The target was subunit F of the V-type ATP synthase from Thermus thermophilus, part of the enzyme's central rotor. Its site was a largely hydrophobic surface of strands and helices, bordered by loops and a few charged side chains.

Target sequence: MAVIADPETAQGFRLAGLEGYGASSAEEAQSLLETLVERGGYALVAVDEALLSDPERAVERLMRGRDLPVLLPIAGLKEAFQGHDVEGYMRELVRKTIGFDIKL

The starting design was a 68-residue minibinder with two helices: MSKKEKKKAKFKKAALKSQKIVRKLQDELNDILKNKKSSKKMKRAARRQLLKLEFVLILFAHFYKMAS

Modelled complex:
Amino acid sequence: MAVIADPETAQGFRLAGLEGYGASSAEEAQSLLETLVERGGYALVAVDEALLSDPERAVERLMRGRDLPVLLPIAGLKEAFQGHDVEGYMRELVRKTIGFDIKL
Amino acid sequence: MSKKEKKKAKFKKAALKSQKIVRKLQDELNDILKNKKSSKKMKRAARRQLLKLEFVLILFAHFYKMAS
Repeated sequence: MAVIADPETAQGFRLAGLEGYGASSAEEAQSLLETLVERGGYALVAVDEALLSDPERAVERLMRGRDLPVLLPIAGLKEAFQGHDVEGYMRELVRKTIGFDIKL
Repeated sequence: MSKKEKKKAKFKKAALKSQKIVRKLQDELNDILKNKKSSKKMKRAARRQLLKLEFVLILFAHFYKMAS
């Protein structure tokens, strides 16, 4: 699994043993995303939404005809790493990812 | 106990509750994969959702470690 985020957040993921890739702009993040998709071997690539100008369109274009990687845009990742309301961030992330759209 | 220590304890409790919910959903998705009546489309959707939940658990473990 790989993560594309701002340089400081990406460093944090690398210290945790994940493949973190730093990007300082939407253009750089898009280039990294394209590189990782083309390289292959990733089951999932997470991307900080703040680094995407159009998350839905970016995912759609890259995944043309591909099954993997699963592309996961994530909101608020930088703020969570700064320690601001990590509890609220975790609750919202679970809600969005689990999808309360899944009926019991 | 300090205000900082109370906040860390509350955070760890919330993290453990969230992990429980995620693990229960992973079990339900794995049941879809084991079910012979599940369509190929349903199984593909379940595998993709399982990957997202795996990342969520990794992220929670990282945040839990930072709070320790």

Every structure and outcome here was computed, and none was confirmed by experiment. Each step made one edit to the baseline, meaning the best design up to that point, and only edits that improved on it were carried forward.

Step 1 made I58L in helix 2, where the binder's isoleucine rested against target Leu18. The predicted effect was neutral, and Ile58 stayed. The leucine only grazed target Met1 and Leu18, suggesting that close packing at this spot mattered little.

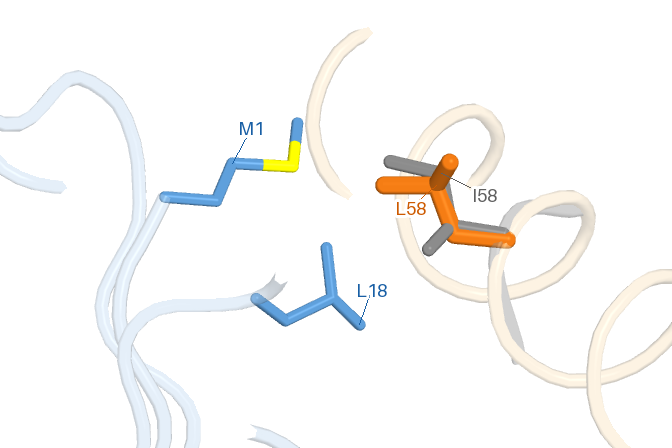
I58L is shown with the old side chain in gray, the new one in orange, and target Met1 and Leu18 in blue. Only one of the repeated predictions is pictured each time, with dashes for its possible hydrogen bonds; the description keeps to bonds found in a majority of the models.

In step 2, L25R replaced a helix 1 leucine that touched target Ile98. The variant was a slightly better predicted binder and became the baseline. Arginine kept the Ile98 contact, and binder Leu53 gained one with target Thr97. Arginine's long carbon stem could plausibly stand in for leucine while its charged tip faced water.

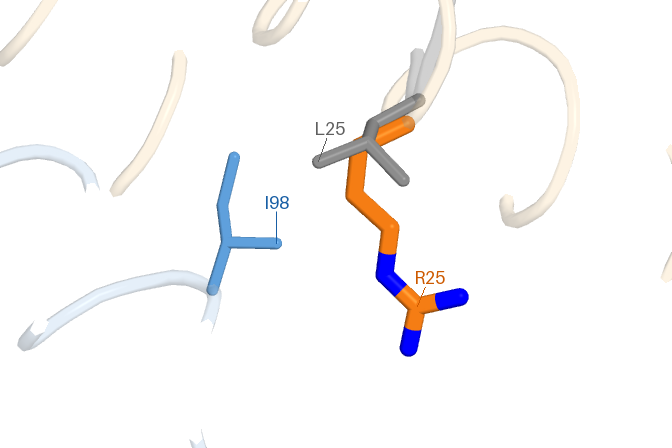
L25R is shown beside target Ile98.

Step 3, F55Y, added a hydroxyl to a helix 2 ring lying among target Met1, Val3, Phe13, Leu44, Ala46, Leu72 and Ile74. The design was predicted to bind about as well, so Phe55 remained. Tyrosine held only Leu44, Ala46, Leu72 and Ile74, but an aromatic ring on those strand residues may have been enough.

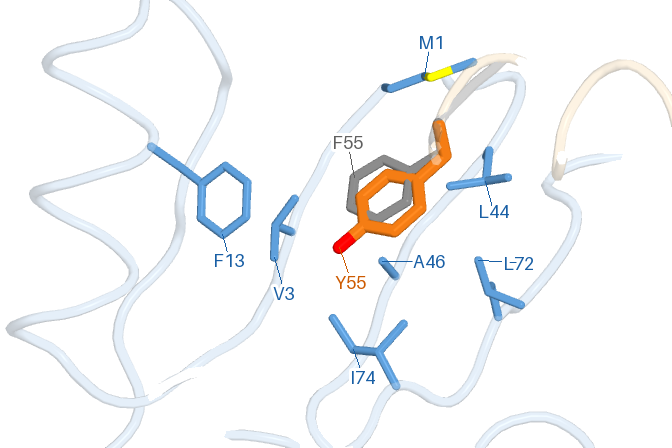
F55Y appears among target Met1, Val3, Phe13, Leu44, Ala46, Leu72 and Ile74.

Binder Phe11, in helix 1, contacted target Val86, Glu87 and Met90 before step 4 made F11I. The result was a far better predicted binder and was carried forward. Isoleucine touched only Val86, while on helix 2, binder Leu59 and Met66 gained target Phe81 and binder Phe60 gained target Leu93. The smaller side chain may have let both helices settle more closely onto the target.

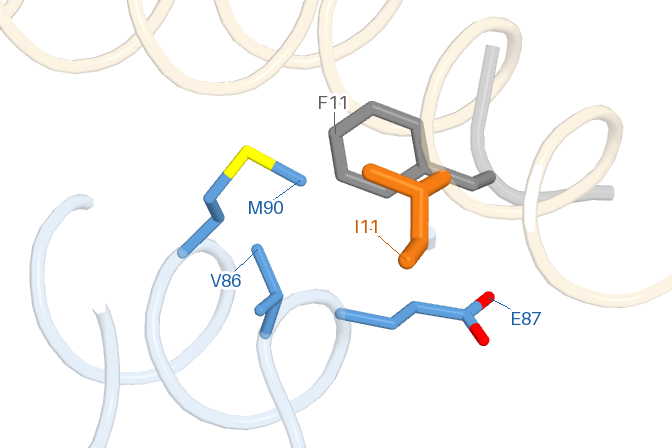
F11I is drawn with target Val86, Glu87 and Met90.

Step 5 applied K10R to the neighboring binder lysine, which just brushed target Glu87. The predicted effect was negative, and the edit was dropped. Arginine formed a salt bridge with Glu87, but binder Ala14 lost that residue and binder Met66 lost target Phe81. The new ion pair apparently did not repay the disturbed packing.

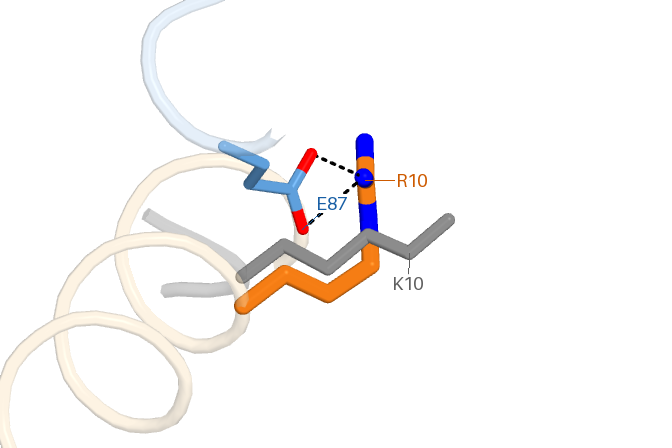
K10R is shown next to target Glu87.

In step 6, S18M lengthened a helix 1 serine in faint contact with target Met90 and Val94. Predicted binding was essentially unchanged, so Ser18 stayed. Methionine lay against both residues, yet binder Leu59 lost target Leu77 and Phe81, and binder Met66 also lost Phe81. Gains on one helix may have been offset on the other.

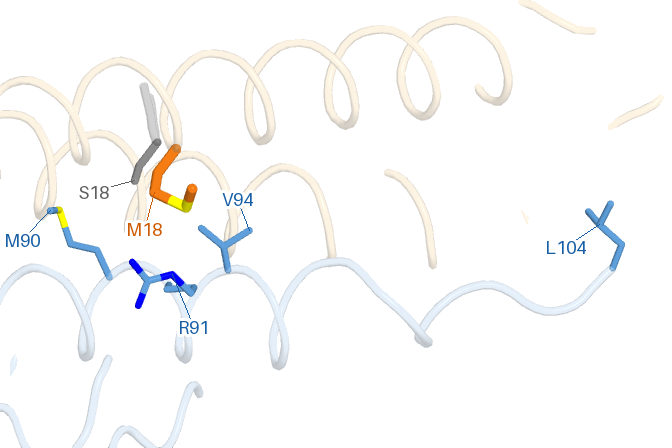
S18M appears with target Met90, Arg91, Val94 and Leu104.

Step 7 was R48Q in helix 2. The binder's arginine had formed a salt bridge with target Asp67, hydrogen-bonded to its backbone and leaned on target Val70. This edit was expected to hurt and was set aside. Glutamine retained only Val70, probably because a shorter, neutral side chain could not replace either link to Asp67.

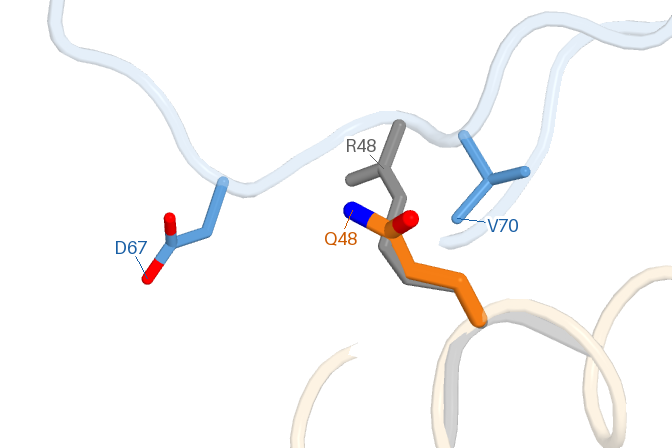
R48Q is drawn with target Asp67 and Val70.

Step 8, H62I, changed a helix 2 histidine that sat against target Ala16 and Phe81. The variant was predicted to bind better and took over as the baseline. Isoleucine kept both contacts and added target Phe13. A fully nonpolar side chain likely suited this hydrophobic patch better than a polar ring did.

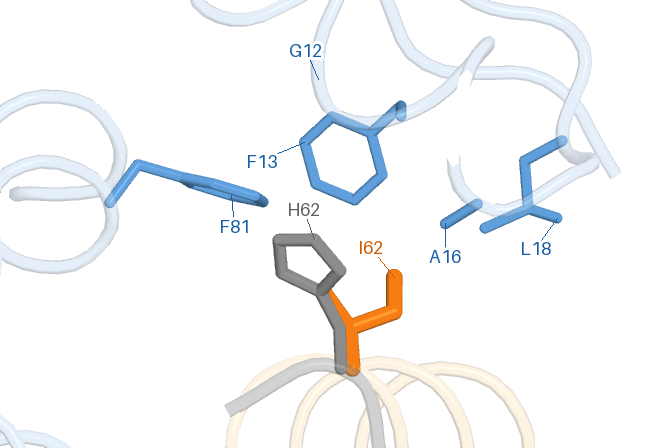
H62I is shown among target Gly12, Phe13, Ala16, Leu18 and Phe81.

With A15V, step 9 enlarged a helix 1 alanine touching target Met90. The edit was expected neither to help nor to hurt, and Ala15 remained. Valine met the same methionine, so its extra bulk seemed merely tolerated. New contacts from binder Lys17 to target Lys103 and Leu104 brought no evident benefit.

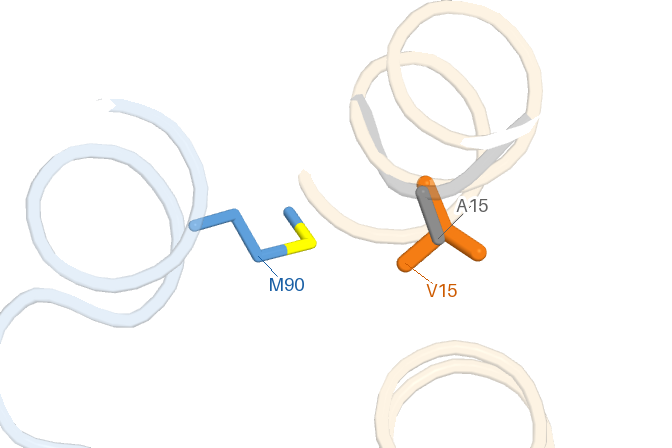
A15V appears beside target Met90.

Step 10 made M66F near the end of helix 2, where the methionine lay against target Phe81. This gave a poorer predicted binder, and Met66 was retained. Phenylalanine also touched Phe81, so the contacts did not explain the decline, though a rigid ring may have fitted less easily than a flexible chain.

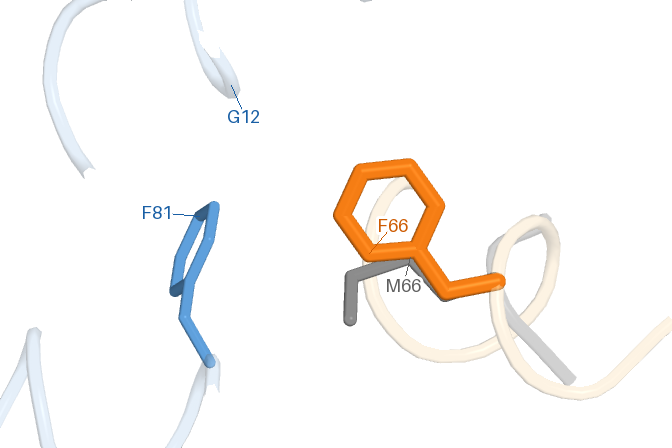
M66F is drawn with target Gly12 and Phe81.

In step 11, R25V shortened the binder arginine resting on target Ile98. The predicted effect was negligible, and Arg25 stayed. Valine reached Ile98 too, as leucine and arginine had. The position therefore seemed permissive, and arginine's small advantage over leucine could not simply be put down to charge.

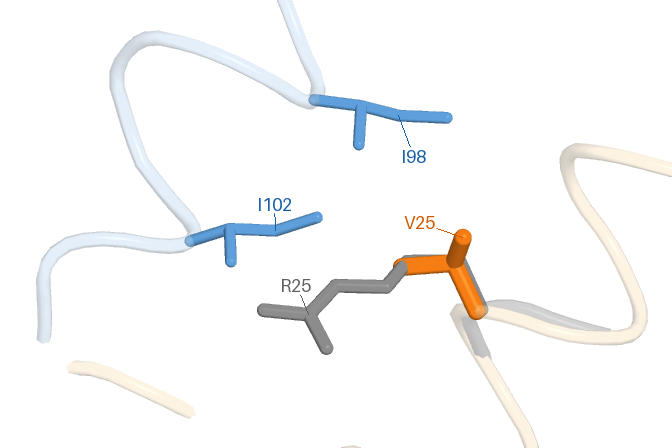
R25V is shown with target Ile98 and Ile102.

Binder Lys52, in helix 2, lay across target Val70 and Leu72, and step 12 made K52W. The design was predicted to bind far worse and was discarded. Tryptophan kept Leu72 but traded Val70 for target Phe100. Binder Leu51 also lost Val70, binder Arg25 lost target Ile98, and binder Gln49 lost its hydrogen bond to the backbone of target Thr97. The bulky ring probably pushed the surrounding interface out of place.

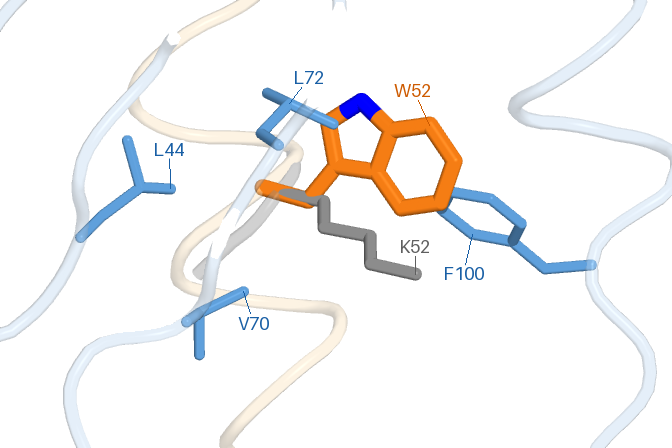
K52W appears among target Leu44, Val70, Leu72 and Phe100.

Step 13, F60L, removed a helix 2 ring that contacted target Met90, Leu93 and Val94. The variant was a comparable predicted binder, leaving the baseline as it was. Leucine touched only Met90, but binder Val22 picked up Val94, which may have compensated.

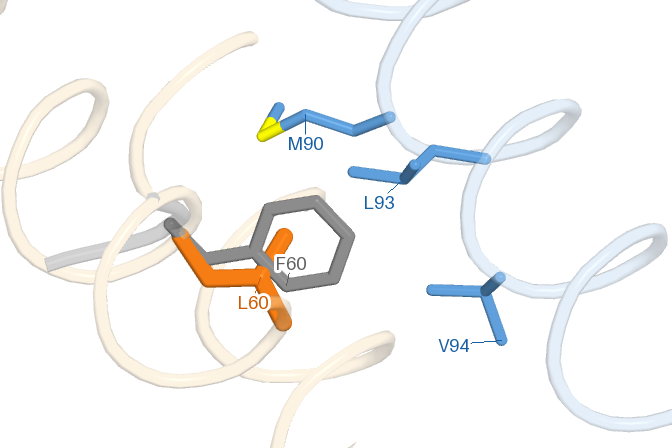
F60L is drawn with target Met90, Leu93 and Val94.

Step 14 made I11Y, at the helix 1 isoleucine that met target Val86. The predicted effect was strongly negative, so Ile11 stayed. Tyrosine reached target Val86 and Met90, but binder Arg48 lost its salt bridge to target Asp67, and binder Phe55 and Leu59 lost target Phe13 and Phe81, respectively. As with phenylalanine, a large ring here seemed to keep helix 2 from seating well.

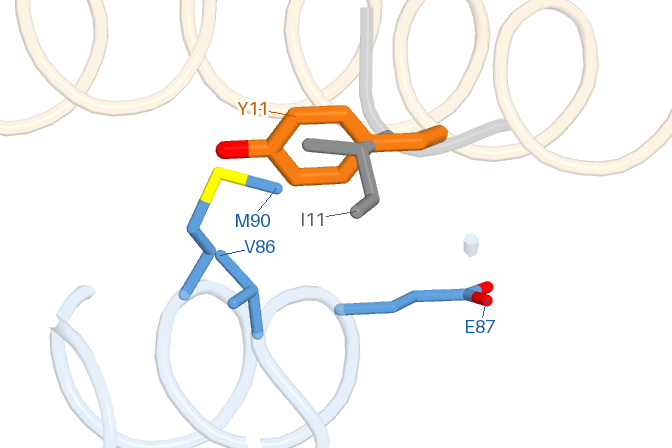
I11Y is shown with target Val86, Glu87 and Met90.

In step 15, L59M replaced a helix 2 leucine nestled among target Phe13, Leu77 and Phe81. The design was predicted to bind worse and was not kept. Methionine held Phe13 and Leu77 but exchanged Phe81 for target Leu93, which binder Phe60 in turn lost. Leucine's branched shape may have filled this space without intruding on its neighbor.

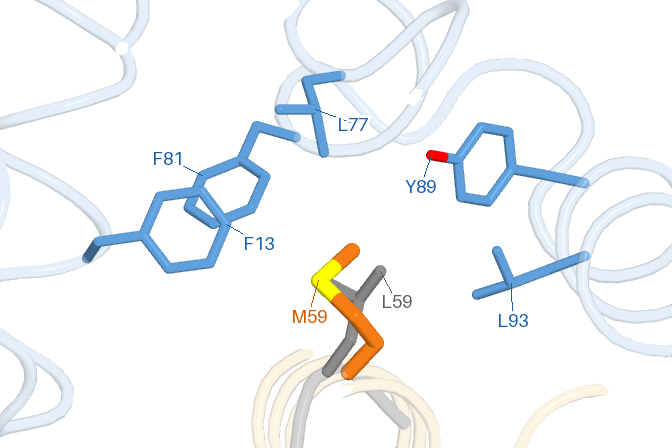
L59M appears among target Phe13, Leu77, Phe81, Tyr89 and Leu93.

Step 16 was F55L, at the binder ring spanning target Met1, Val3, Phe13, Leu44, Ala46, Leu72 and Ile74. A poorer predicted binder resulted, and Phe55 remained. Leucine reached only Met1 and Leu44. Since tyrosine had been tolerated, the likely requirement was a side chain broad enough to cover Ala46, Leu72 and Ile74 as well.

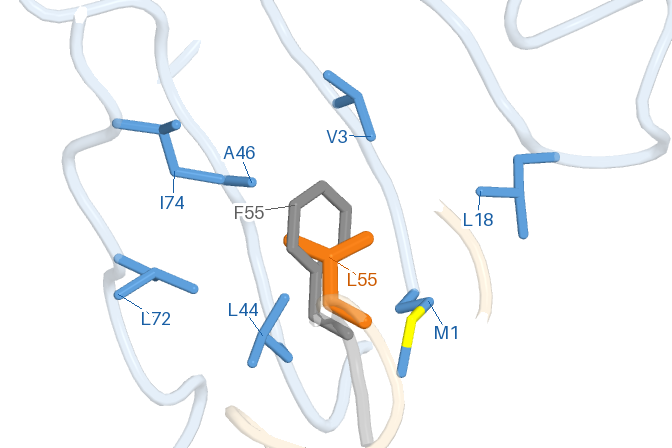
F55L is drawn with target Met1, Val3, Leu18, Leu44, Ala46, Leu72 and Ile74.

Step 17, A14E, placed an acid where a helix 1 alanine touched target Glu87. The edit was expected to help slightly and joined the baseline. Glutamate lay along target Glu87, Met90 and Arg91 and formed a salt bridge with Arg91, while binder Ile21 gained target Ile98. Longer reach and charge pairing probably supplied the modest gain.

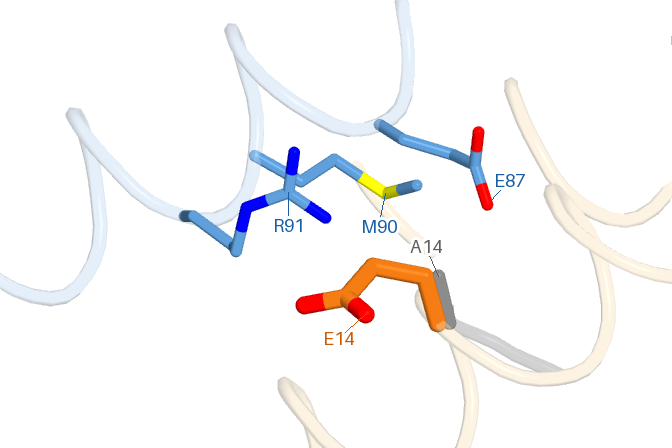
A14E is shown with target Glu87, Met90 and Arg91.

In step 18, M42E altered a helix 2 methionine lying against Ile102, Lys103 and Leu104 in the target's tail. Predicted binding hardly moved, and Met42 stayed. Glutamate kept only Leu104, while binder Lys41 and Gln49 gained Leu104 and Ile102, respectively. The tail seemed able to adapt to different partners.

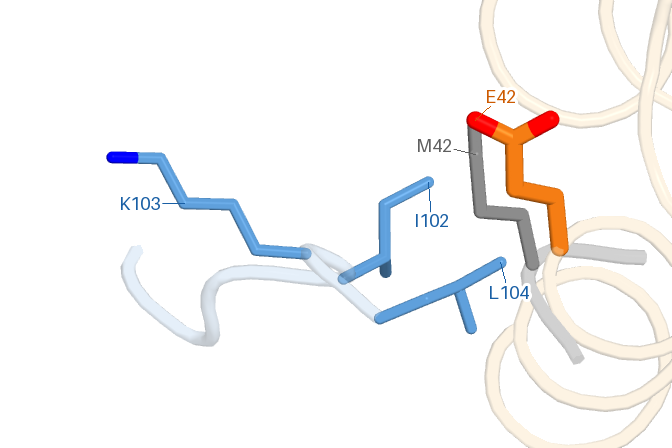
M42E appears beside target Ile102, Lys103 and Leu104.

Step 19 repeated F60L on the baseline that now carried Glu14, where the ring still met target Met90, Leu93 and Val94. The predicted effect was again neutral, and Phe60 was retained. Leucine kept only Met90 and binder Val22 once more took up Val94, consistent with helix 1 covering for the smaller residue.

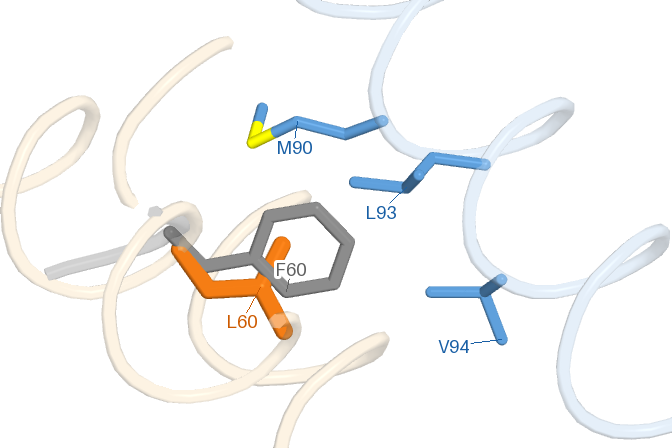
F60L is shown against target Met90, Leu93 and Val94.

The best design overall was the baseline from step 17, carrying F11I/A14E/L25R/H62I. It was a far better predicted binder than the start, and its interface was modelled with confidence.

Final sequence: MSKKEKKKAKIKKEALKSQKIVRKRQDELNDILKNKKSSKKMKRAARRQLLKLEFVLILFAIFYKMAS

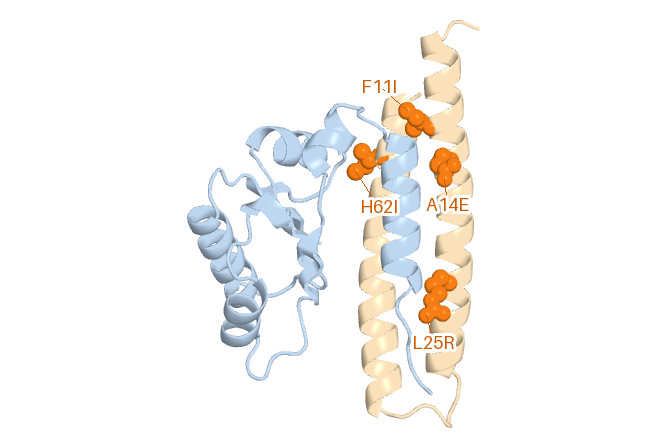
The whole final complex is shown with the target in pale blue, the binder in pale orange, and the side chains that differ from the start as orange spheres.

Against this target, the predictions favored a closely fitted hydrophobic face on binder helix 2. That meant an aromatic ring at position 55 over the target's strands, leucine at 59 against target Phe13, Leu77 and Phe81, and nonpolar isoleucine at 62 beside target Phe13, Ala16 and Phe81. On helix 1, the largest predicted gain came from compact isoleucine at 11, next to target Val86. Charge was favored at particular places, with binder Arg48 holding target Asp67 and, more modestly, binder Glu14 pairing with target Arg91.

The predictions disfavored large rings at binder positions 11 and 52 most strongly. They also went against phenylalanine at 66, leucine at 55, methionine at 59, glutamine at 48 and arginine at 10. Binder positions 15, 18, 25, 42, 58 and 60 tolerated the alternatives tried. Across the series, an added contact or salt bridge tended to bring no predicted benefit when it came with a loss of packing along helix 2.